# Designing a minibinder against a DUF364 domain-containing protein

This site on a bacterial DUF364 domain-containing protein mixes hydrophobic side chains and exposed backbone with charges of both signs. A binder has to cover the oily patches while giving any polar group it buries a partner in place of water. All structures and binding effects here are computed predictions, not experimental findings.

Target sequence: MKILHSLIEDCKDSPVKDVVVGIFNTLVIAERAGIASTLRPVRDEGGILPETISGKTTKELARLSLSENPIEASIGLAVINASVPLPKHSVEIDGRELFLKKGKDKICACIGHFPFIQKLEPMLKKLYTFEKKPSEGDLPEEKIPDFLPLADVVLITGMTLTNHSFESVMKHVKKGAYVLFMGPTVPVSPILFDFGIDALCGTLVIEPEMVREQVKMGVSYKDVKGLKKVCIAKERMYG

Starting binder, the first working design: DDDAEIAAMVSSAFPGSSAKEAREKLLATGRWRPIKGGLVYVDPDDDDSEVVAVMYFSLQDLPDMD

The predicted pose of the binder on its target:
């Protein structure tokens, strides 16, 4: 994963104060705190040896993002989100509004689940949605090569970093498509613009201890207080 | 909805409880299985059910989970 190696290299190093793996969210507290969605293991996968994490710094633990263990990968992404330099200027933009602005009357695709997408579908020319376990109206991931190349606007879950599918998905995005990368796992880092991403929406941890208690208690991302949603777009990044 | 049920179990186990006490409460339901460093939620009657990753792991709370 070239994108993950670039993010790992850009991480600032600091001592880790806590690693919290909750049922929905994973939090790392270091000099800053970072959050990511917890990638669920299948059956008995995903065990963690506390000794492999204890006493490690953020730069050391960021390499867990490369692990095939879903819990280790989730920790690694939360470490990256605690450790990458933040952009000096960010504008709070609504990722839903940006997607609609770019996608109105266009062929659009979604990789992953986004609760707001059904409300926007009537305003789009066409919507292709892809899930690993598709529900009614979804396409299975095996159909990505057939339909994703048709899309003018693509919305991609940050979970493609954690499950290591990002580069495979991007191979099927047509040249010139507008790519929006969204979710709590997405690093708020301009480095991502070098990987075919045009806009990204991630999450900053403003109140680490408040977030820690909610993550422990299994509060879902949409209800966690002490977070700040941040979007940056390539077209708005100049001095 | 499995996510709502799981969230309710976790949120009821923690108020006023240590990490060890919350772990014991969840194990007692029969719906959680120990793994290295935590618990996973499983449906023993559904072989294809995905499990939620570790319900709880915290380096600060780890000594209480033995």
């Amino acid at each position: 994963m070239k994108i993950l190696h670039s993010l790992i290299e850009d991480c600032k190093d600091s001592p880790v104060k806590d690693v919290v793996v909750g049922i929905f969210n994973t939090l790392v507290i270091a000099e800053r705190a970072g959050i990511a969605s917890t990638l669920r293991p299948v059956r008995d996968e995903g065990g963690i040896l506390p000794e492999t994490i204890s006493g490690k710094t953020t730069k050391e633990l960021a390499r867990l993002s490369l692990s095939e263990n879903p819990i280790e990968a989730s920790i690694g992404l939360a470490v990256i989100n605690a450790s990458v330099p933040l952009p000096k200027h960010s504008v709070e933009i609504d990722g839903r509004e940006l997607f609609l602005k770019k996608g109105k009357d266009k062929i659009c695709a979604c990789i992953g689940h986004f609760p707001f997408i059904q409300k926007l579908e009537p305003m789009l020319k066409k919507l292709y949605t892809f899930e690993k376990k598709p529900s009614e109206g979804d396409l299975p991931e095996e159909k990505i090569p057939d339909f994703l190349p048709l899309a003018d606007v693509v919305l991609i879950t940050g979970m493609t970093l954690t499950n290591h599918s990002f580069e495979s998905v991007m191979k099927h995005v047509k040249k010139g498509a507008y790519v929006l990368f969204m979710g709590p796992t997405v690093p708020v880092s301009p480095i991502l613009f070098d990987f075919g991403i045009d806009a990204l929406c991630g999450t900053l941890v403003i109140e680490p201890e408040m977030v820690r208690e909610q993550v422990k208690m299994g509060v879902s991302y949409k209800d966690v207080k002490g977070l700040k949603k941040v979007c940056i777009a390539k077209e708005r990044m100049y001095g | 909805d499995d996510d709502a049920e799981i969230a309710a179990m976790v949120s009821s186990a923690f108020p006023g409880s240590s990490a060890k006490e919350a772990r014991e409460k969840l194990l007692a339901t029969g719906r959680w299985r120990p793994i290295k460093g935590g618990l996973v939620y499983v449906d023993p009657d559904d072989d294809d059910s995905e499990v939620v990753a570790v319900m709880y792991f915290s380096l600060q709370d780890l000594p209480d989970m033995d």

## Candidate 1

Q: V10, in the binder's first helix, rests on target I23 and M217. In its strands, W32 grazes target I23 and Y56 lies against target K216. What do V10→I, W32→H and Y56→R do?

A: They are predicted to impair binding, and no reliable pose emerges. Arginine may be repelled by target K216, but the substitutions cannot be judged separately.

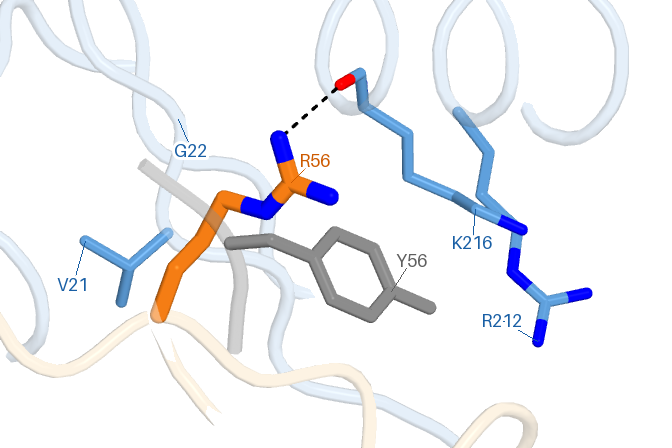
Y56→R near target V21, R212 and K216, with the old side chain gray, the new one orange and target residues blue. Each close-up shows one of several predicted models, with close polar atoms joined by dashes; the description keeps to bonds found in a majority of the models.

## Candidate 2

Q: Binder D3 touches target F24 and pairs with R40, while binder D61 pairs with target R212 and K216. Loop residue F57 contacts target V19, V21, P50 and I53, sharing a backbone hydrogen bond with V21. How do D3→N, F57→M and D61→N fare?

A: This candidate is predicted to bind more weakly and cannot be placed with confidence. Losing two charges and an aromatic ring could cost both salt bridges and packing.

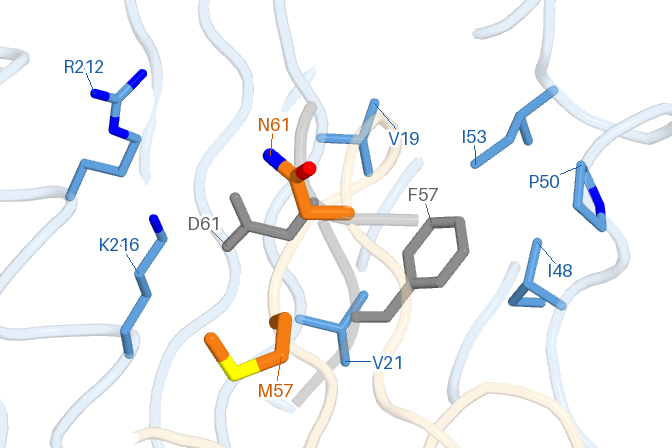
F57→M and D61→N with target V19, V21, R212 and K216.

## Candidate 3

Q: In the binder's third strand, A53 sits on target P41, and M55 skims target V21, G22, I23 and K216. What follows from A53→D and M55→E?

A: Weaker binding is predicted, with no dependable pose. Burying carboxylates near largely nonpolar groups is probably costly.

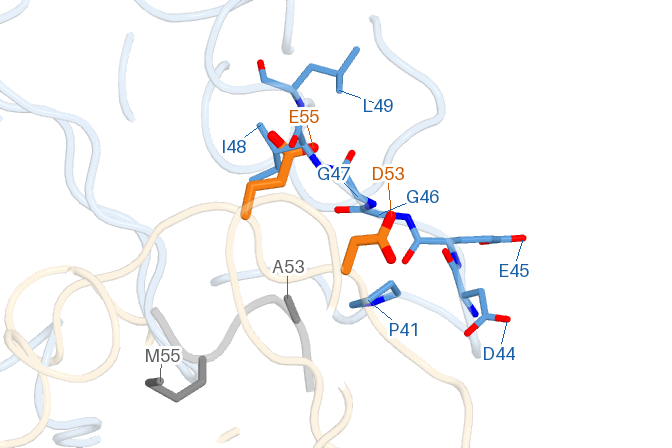
M55→E and A53→D overlaid on the earlier pose, near target P41, D44 and I48.

## Candidate 4

Q: Along the first helix, A7 meets target F24, and V10 meets target I23 and M217. What about A7→P and V10→E?

A: The pair is predicted to impair binding and leaves the placement uncertain. Proline may disrupt the helix, and glutamate likely suits a hydrophobic patch poorly.

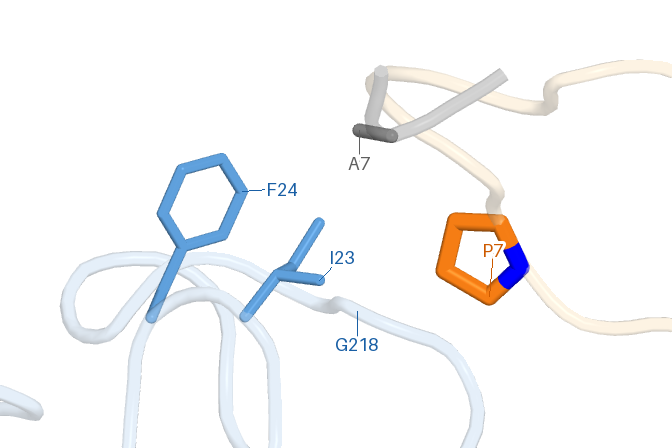
A7→P overlaid on the earlier pose, beside target I23, F24 and G218.

## Candidate 5

Q: Binder D3 pairs with target R40, V10 covers target I23 and M217, and A53 touches target P41. What happens with D3→K, V10→A and A53→V?

A: The binder is predicted to bind more weakly, without a trustworthy pose. Lysine may repel target R40, alanine may leave a gap, and valine may crowd its neighbors.

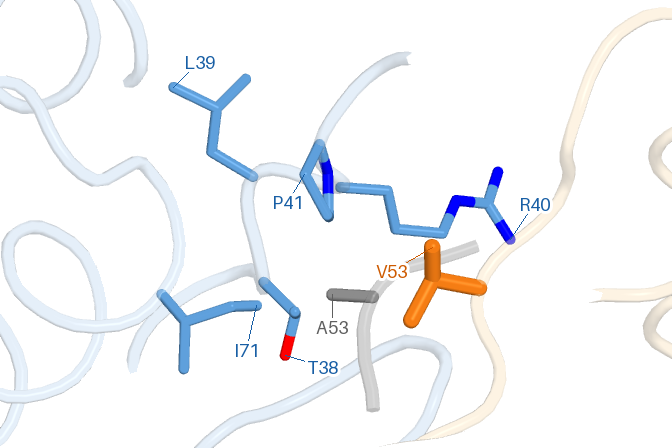
A53→V near target R40, P41 and I71.

## Candidate 6

Q: Binder loop residue E50 forms a salt bridge with target K133, and Y56 leans on target K216. What comes of E50→G and Y56→H?

A: Predicted binding is about the same, so neither is kept. Neither new residue holds a steady contact, and binder V51 leaves target R43. These interactions may contribute little in this pose.

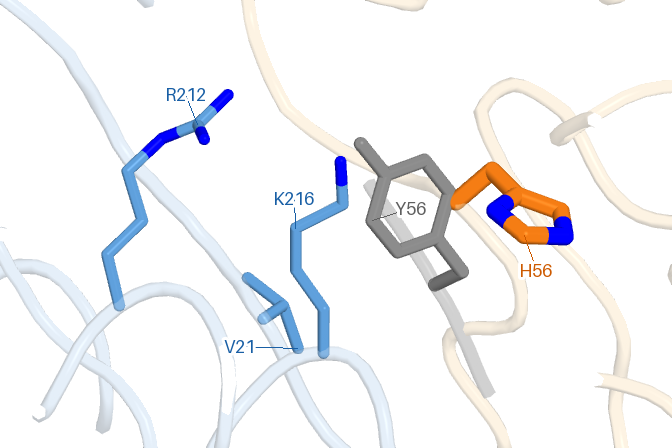
Y56→H with target V21, R212 and K216.

## Candidate 7

Q: I35, in the first strand, brushes target G46 and G47. In the third helix, Q60 hydrogen-bonds to target K17, D18 and R212, and L62 rests on target P50. How do I35→L, Q60→R and L62→E compare?

A: Binding is predicted to be essentially unchanged, and the starting binder remains the working design. L35 reaches target I48 and L49, and binder V54 and D66 gain contacts, but E62 loses target P50. R60 forms salt bridges with target D18 and E209 while approaching the positive R212. Gains and losses may cancel.

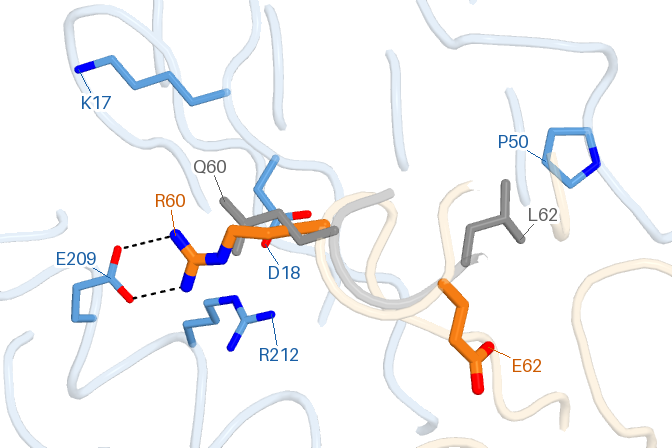
Q60→R and L62→E with target D18, P50, E209 and R212.

## Candidate 8

Q: First-strand R33 pairs with target D44, I35 grazes target G46 and G47, and F57 covers the patch around target V21. What do R33→K, I35→L and F57→Q bring?

A: They are predicted to impair binding, and no convincing pose results. Polar glutamine may replace the ring poorly, although its effect is not isolated.

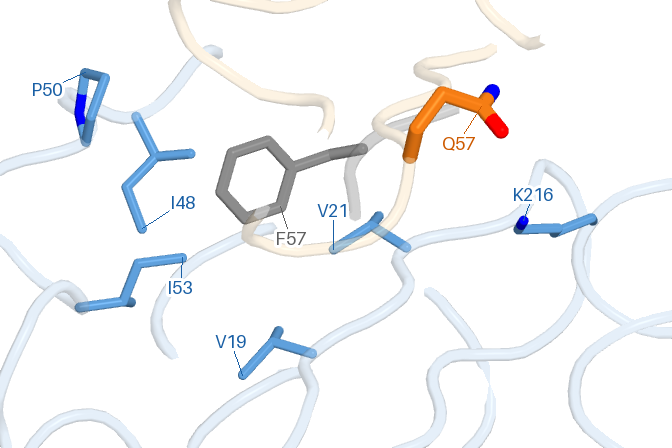
F57→Q among target V19, V21, P50 and I53.

## Candidate 9

Q: Binder A7 touches target F24, E50 pairs with target K133, and F57 occupies that same hydrophobic patch. What is the effect of A7→T, E50→H and F57→K?

A: The prediction is weaker binding, with the pose unresolved. Placing lysine's charge among nonpolar side chains is one plausible cause.

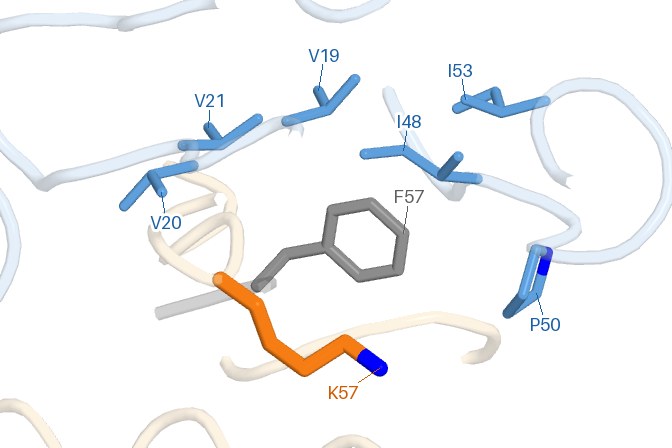
F57→K overlaid on the earlier pose, near target V19, V21, P50 and I53.

## Candidate 10

Q: V51, in the loop before the third strand, lies against target R43, and M55 only skims target V21 to I23 and K216. What happens with V51→P and M55→L?

A: This candidate is predicted to bind far more tightly and becomes the working design. L55 settles on target I23, while P51 lightly touches target P41 and R43. Binder P15, E50 and Y56 gain contacts with target M217, V42 and G47, respectively. Proline may stiffen the loop and leucine may seat the strand better, but neither can be credited alone.

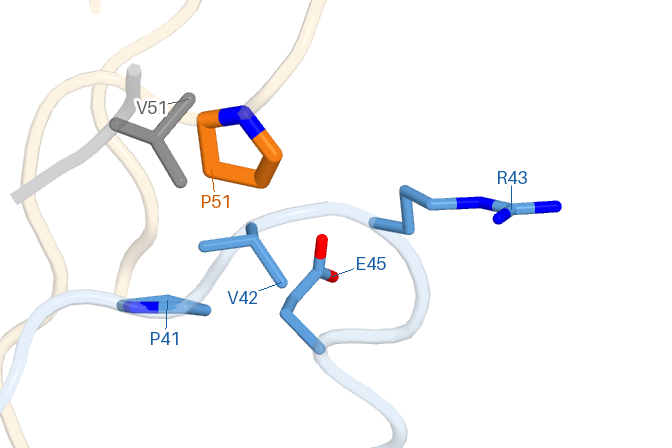
V51→P beside target P41, V42 and R43.

## Candidate 11

Q: F14, in the first helix, lies along target K216. Loop residue S49 and third-helix P63 have no stable target contact. How do F14→Y, S49→A and P63→A fare?

A: They are predicted to improve binding, and all are carried forward. Y14 spans target K216 and M217, although binder P15 loosens from M217 and binder S58 loses its hydrogen bond to target D18. Tyrosine may suit this partly polar edge, and the alanines could act indirectly.

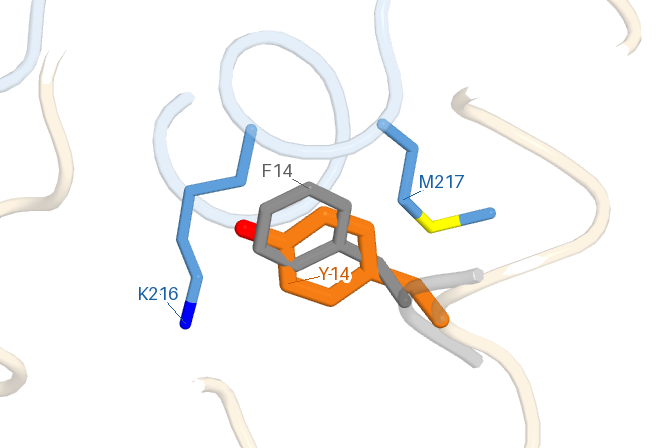
F14→Y with target K216 and M217.

## Candidate 12

Q: A19 and E24, in the second helix, and D66, at the binder's end, make no lasting target contact. What do A19→S, E24→K and D66→Q do?

A: Predicted binding hardly moves, and the working design stays. Only S19 reaches the target, grazing K216, which fits a peripheral role for these positions.

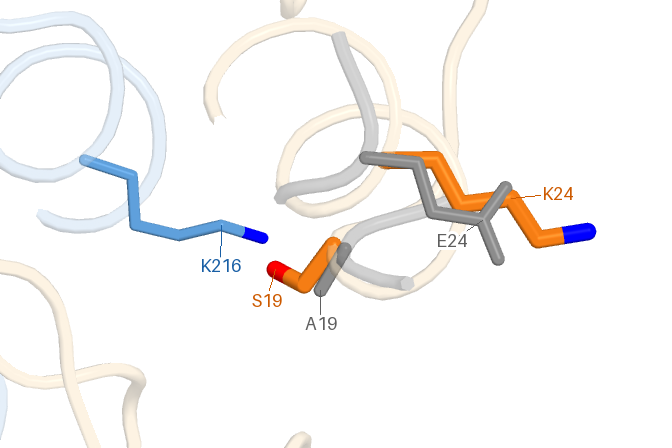
A19→S and E24→K, shown with target K216.

## Candidate 13

Q: The working design's contacts have shifted. Binder Y56 now makes the backbone hydrogen bond to target V21 that F57 originally made, packs against target V21, L49 and I71, and hydrogen-bonds to target D44. A53 brushes target I23. Third-helix L59 bonds through its backbone to target D18 and V19 and touches V19 and P50. What follows from A53→V, Y56→M and L59→E?

A: The set is predicted to impair binding. V53 contacts target I23 and R40, but M56 loses target I71 and D44. E59 trades target V19 and P50 for S54, and binder Q60 lets go of target D18 and R212. Removing the ring and charging a hydrophobic position probably loosen this stretch.

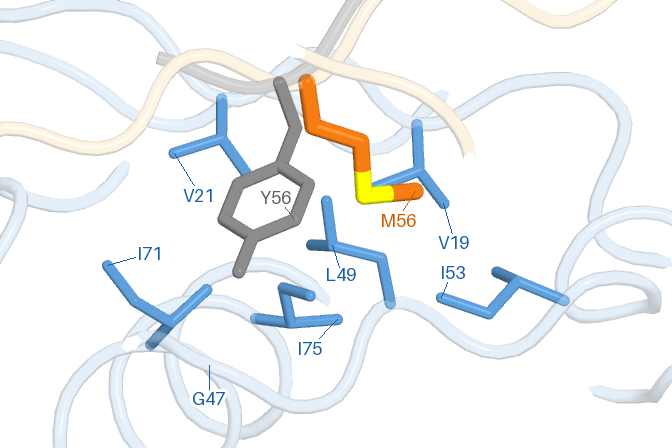
Y56→M near target V21, L49 and I71.

## Candidate 14

Q: Loop residue P15 just reaches target M217, while binder E24 and D66 hold no steady contact. What comes of P15→K, E24→K and D66→Q?

A: Tighter binding is predicted, making this the working design. None of the new residues engages the target steadily, though binder P51 now rests on target R43. The last two substitutions also appear in candidate 12, which points tentatively to K15, but the contacts do not clearly explain the gain.

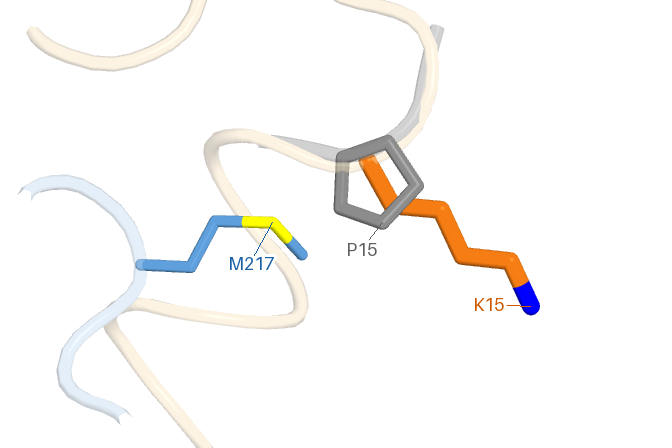
P15→K with target M217.

## Candidate 15

Q: Binder L55 sits on target I23, and Y56 contacts target V21, G47, I48 and I71. What about L55→V and Y56→S?

A: This candidate is predicted to bind more weakly. V55 touches target G22 and I23, and S56 keeps the backbone bond to target V21 but loses G47 and I71. Binder V10 and P51 also separate from target I23 and R43. The smaller side chains probably leave the interface underfilled.

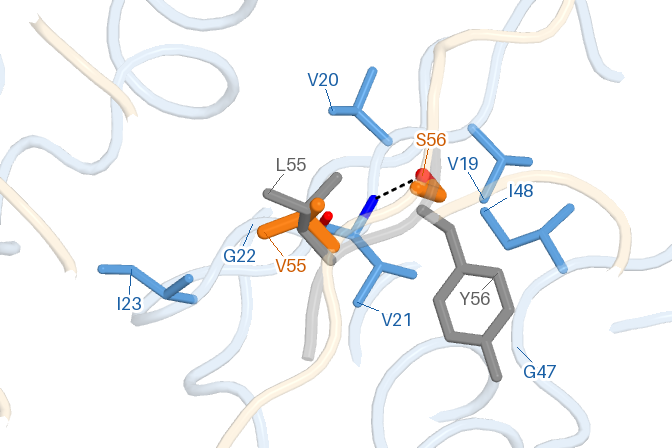
Y56→S and L55→V with target V21, G22, I23 and I48.

## Candidate 16

Q: Binder A53 rests on target I23, Y56 bridges target V21, G47, I48 and I71, and Q60 hydrogen-bonds to target D18 and R212. What do A53→I, Y56→Q and Q60→R do?

A: They are predicted to impair binding severely. I53 adds target R40, but Q56 retains only packing against target V21, without the backbone bond. R60 again pairs with target D18 and E209 beside the like-charged R212, and binder V10, P51 and V52 lose contacts. Loss of the ring is a likely contributor, possibly compounded by bulk at position 53.

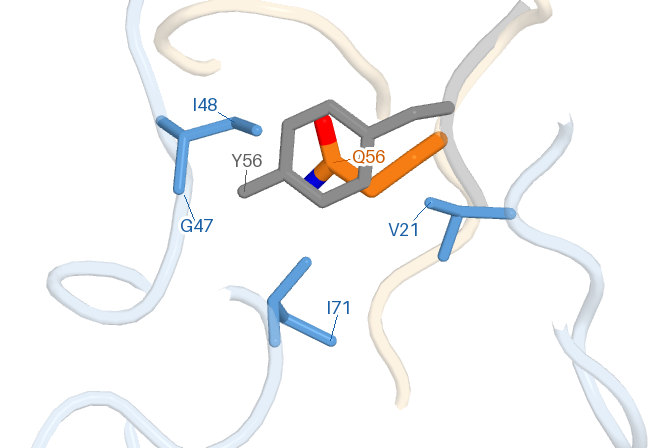
Y56→Q with target V21, G47, I48 and I71.

## What the predictions favor

Candidate 14 is the best design and is predicted to bind far more tightly than the start. It carries F14→Y, P15→K, E24→K, S49→A, V51→P, M55→L, P63→A and D66→Q.

Final sequence: DDDAEIAAMVSSAYKGSSAKEARKKLLATGRWRPIKGGLVYVDPDDDDAEPVAVLYFSLQDLADMQ

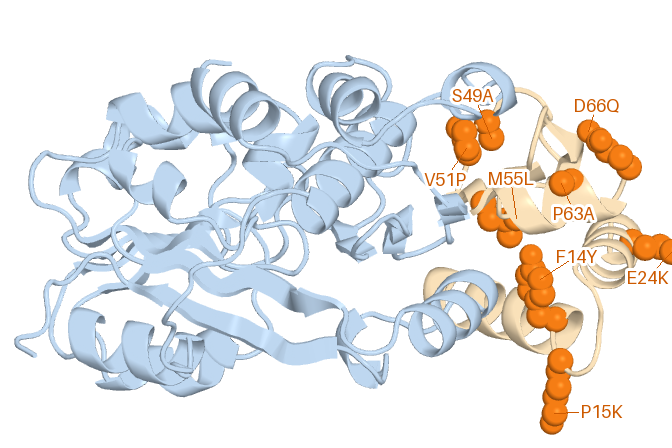
The final complex, with the target pale blue, the binder pale orange and side chains that differ from the start as orange spheres.

The predictions favor nonpolar cover for target I23 and F24, supplied by binder I6, A7, V10, A53 and L55. They also favor a large aromatic residue at 56 and a hydrophobic one at 59, whose backbones pair with target V21 and V19. Around this center, binder P51 meets target R43 and D44, and Y14 lies across target K216 and M217. Binder D3, R33, K36 and D61 complement the charges of target R40, D44, E51 and K216, respectively.

Because substitutions come in groups, what to avoid is an inference. The predictions disfavor charge on the hydrophobic patches, proline within the first helix, residues larger than alanine at 53, replacing F57 in the starting pose, and losing the ring at 56 once it lies against target V21.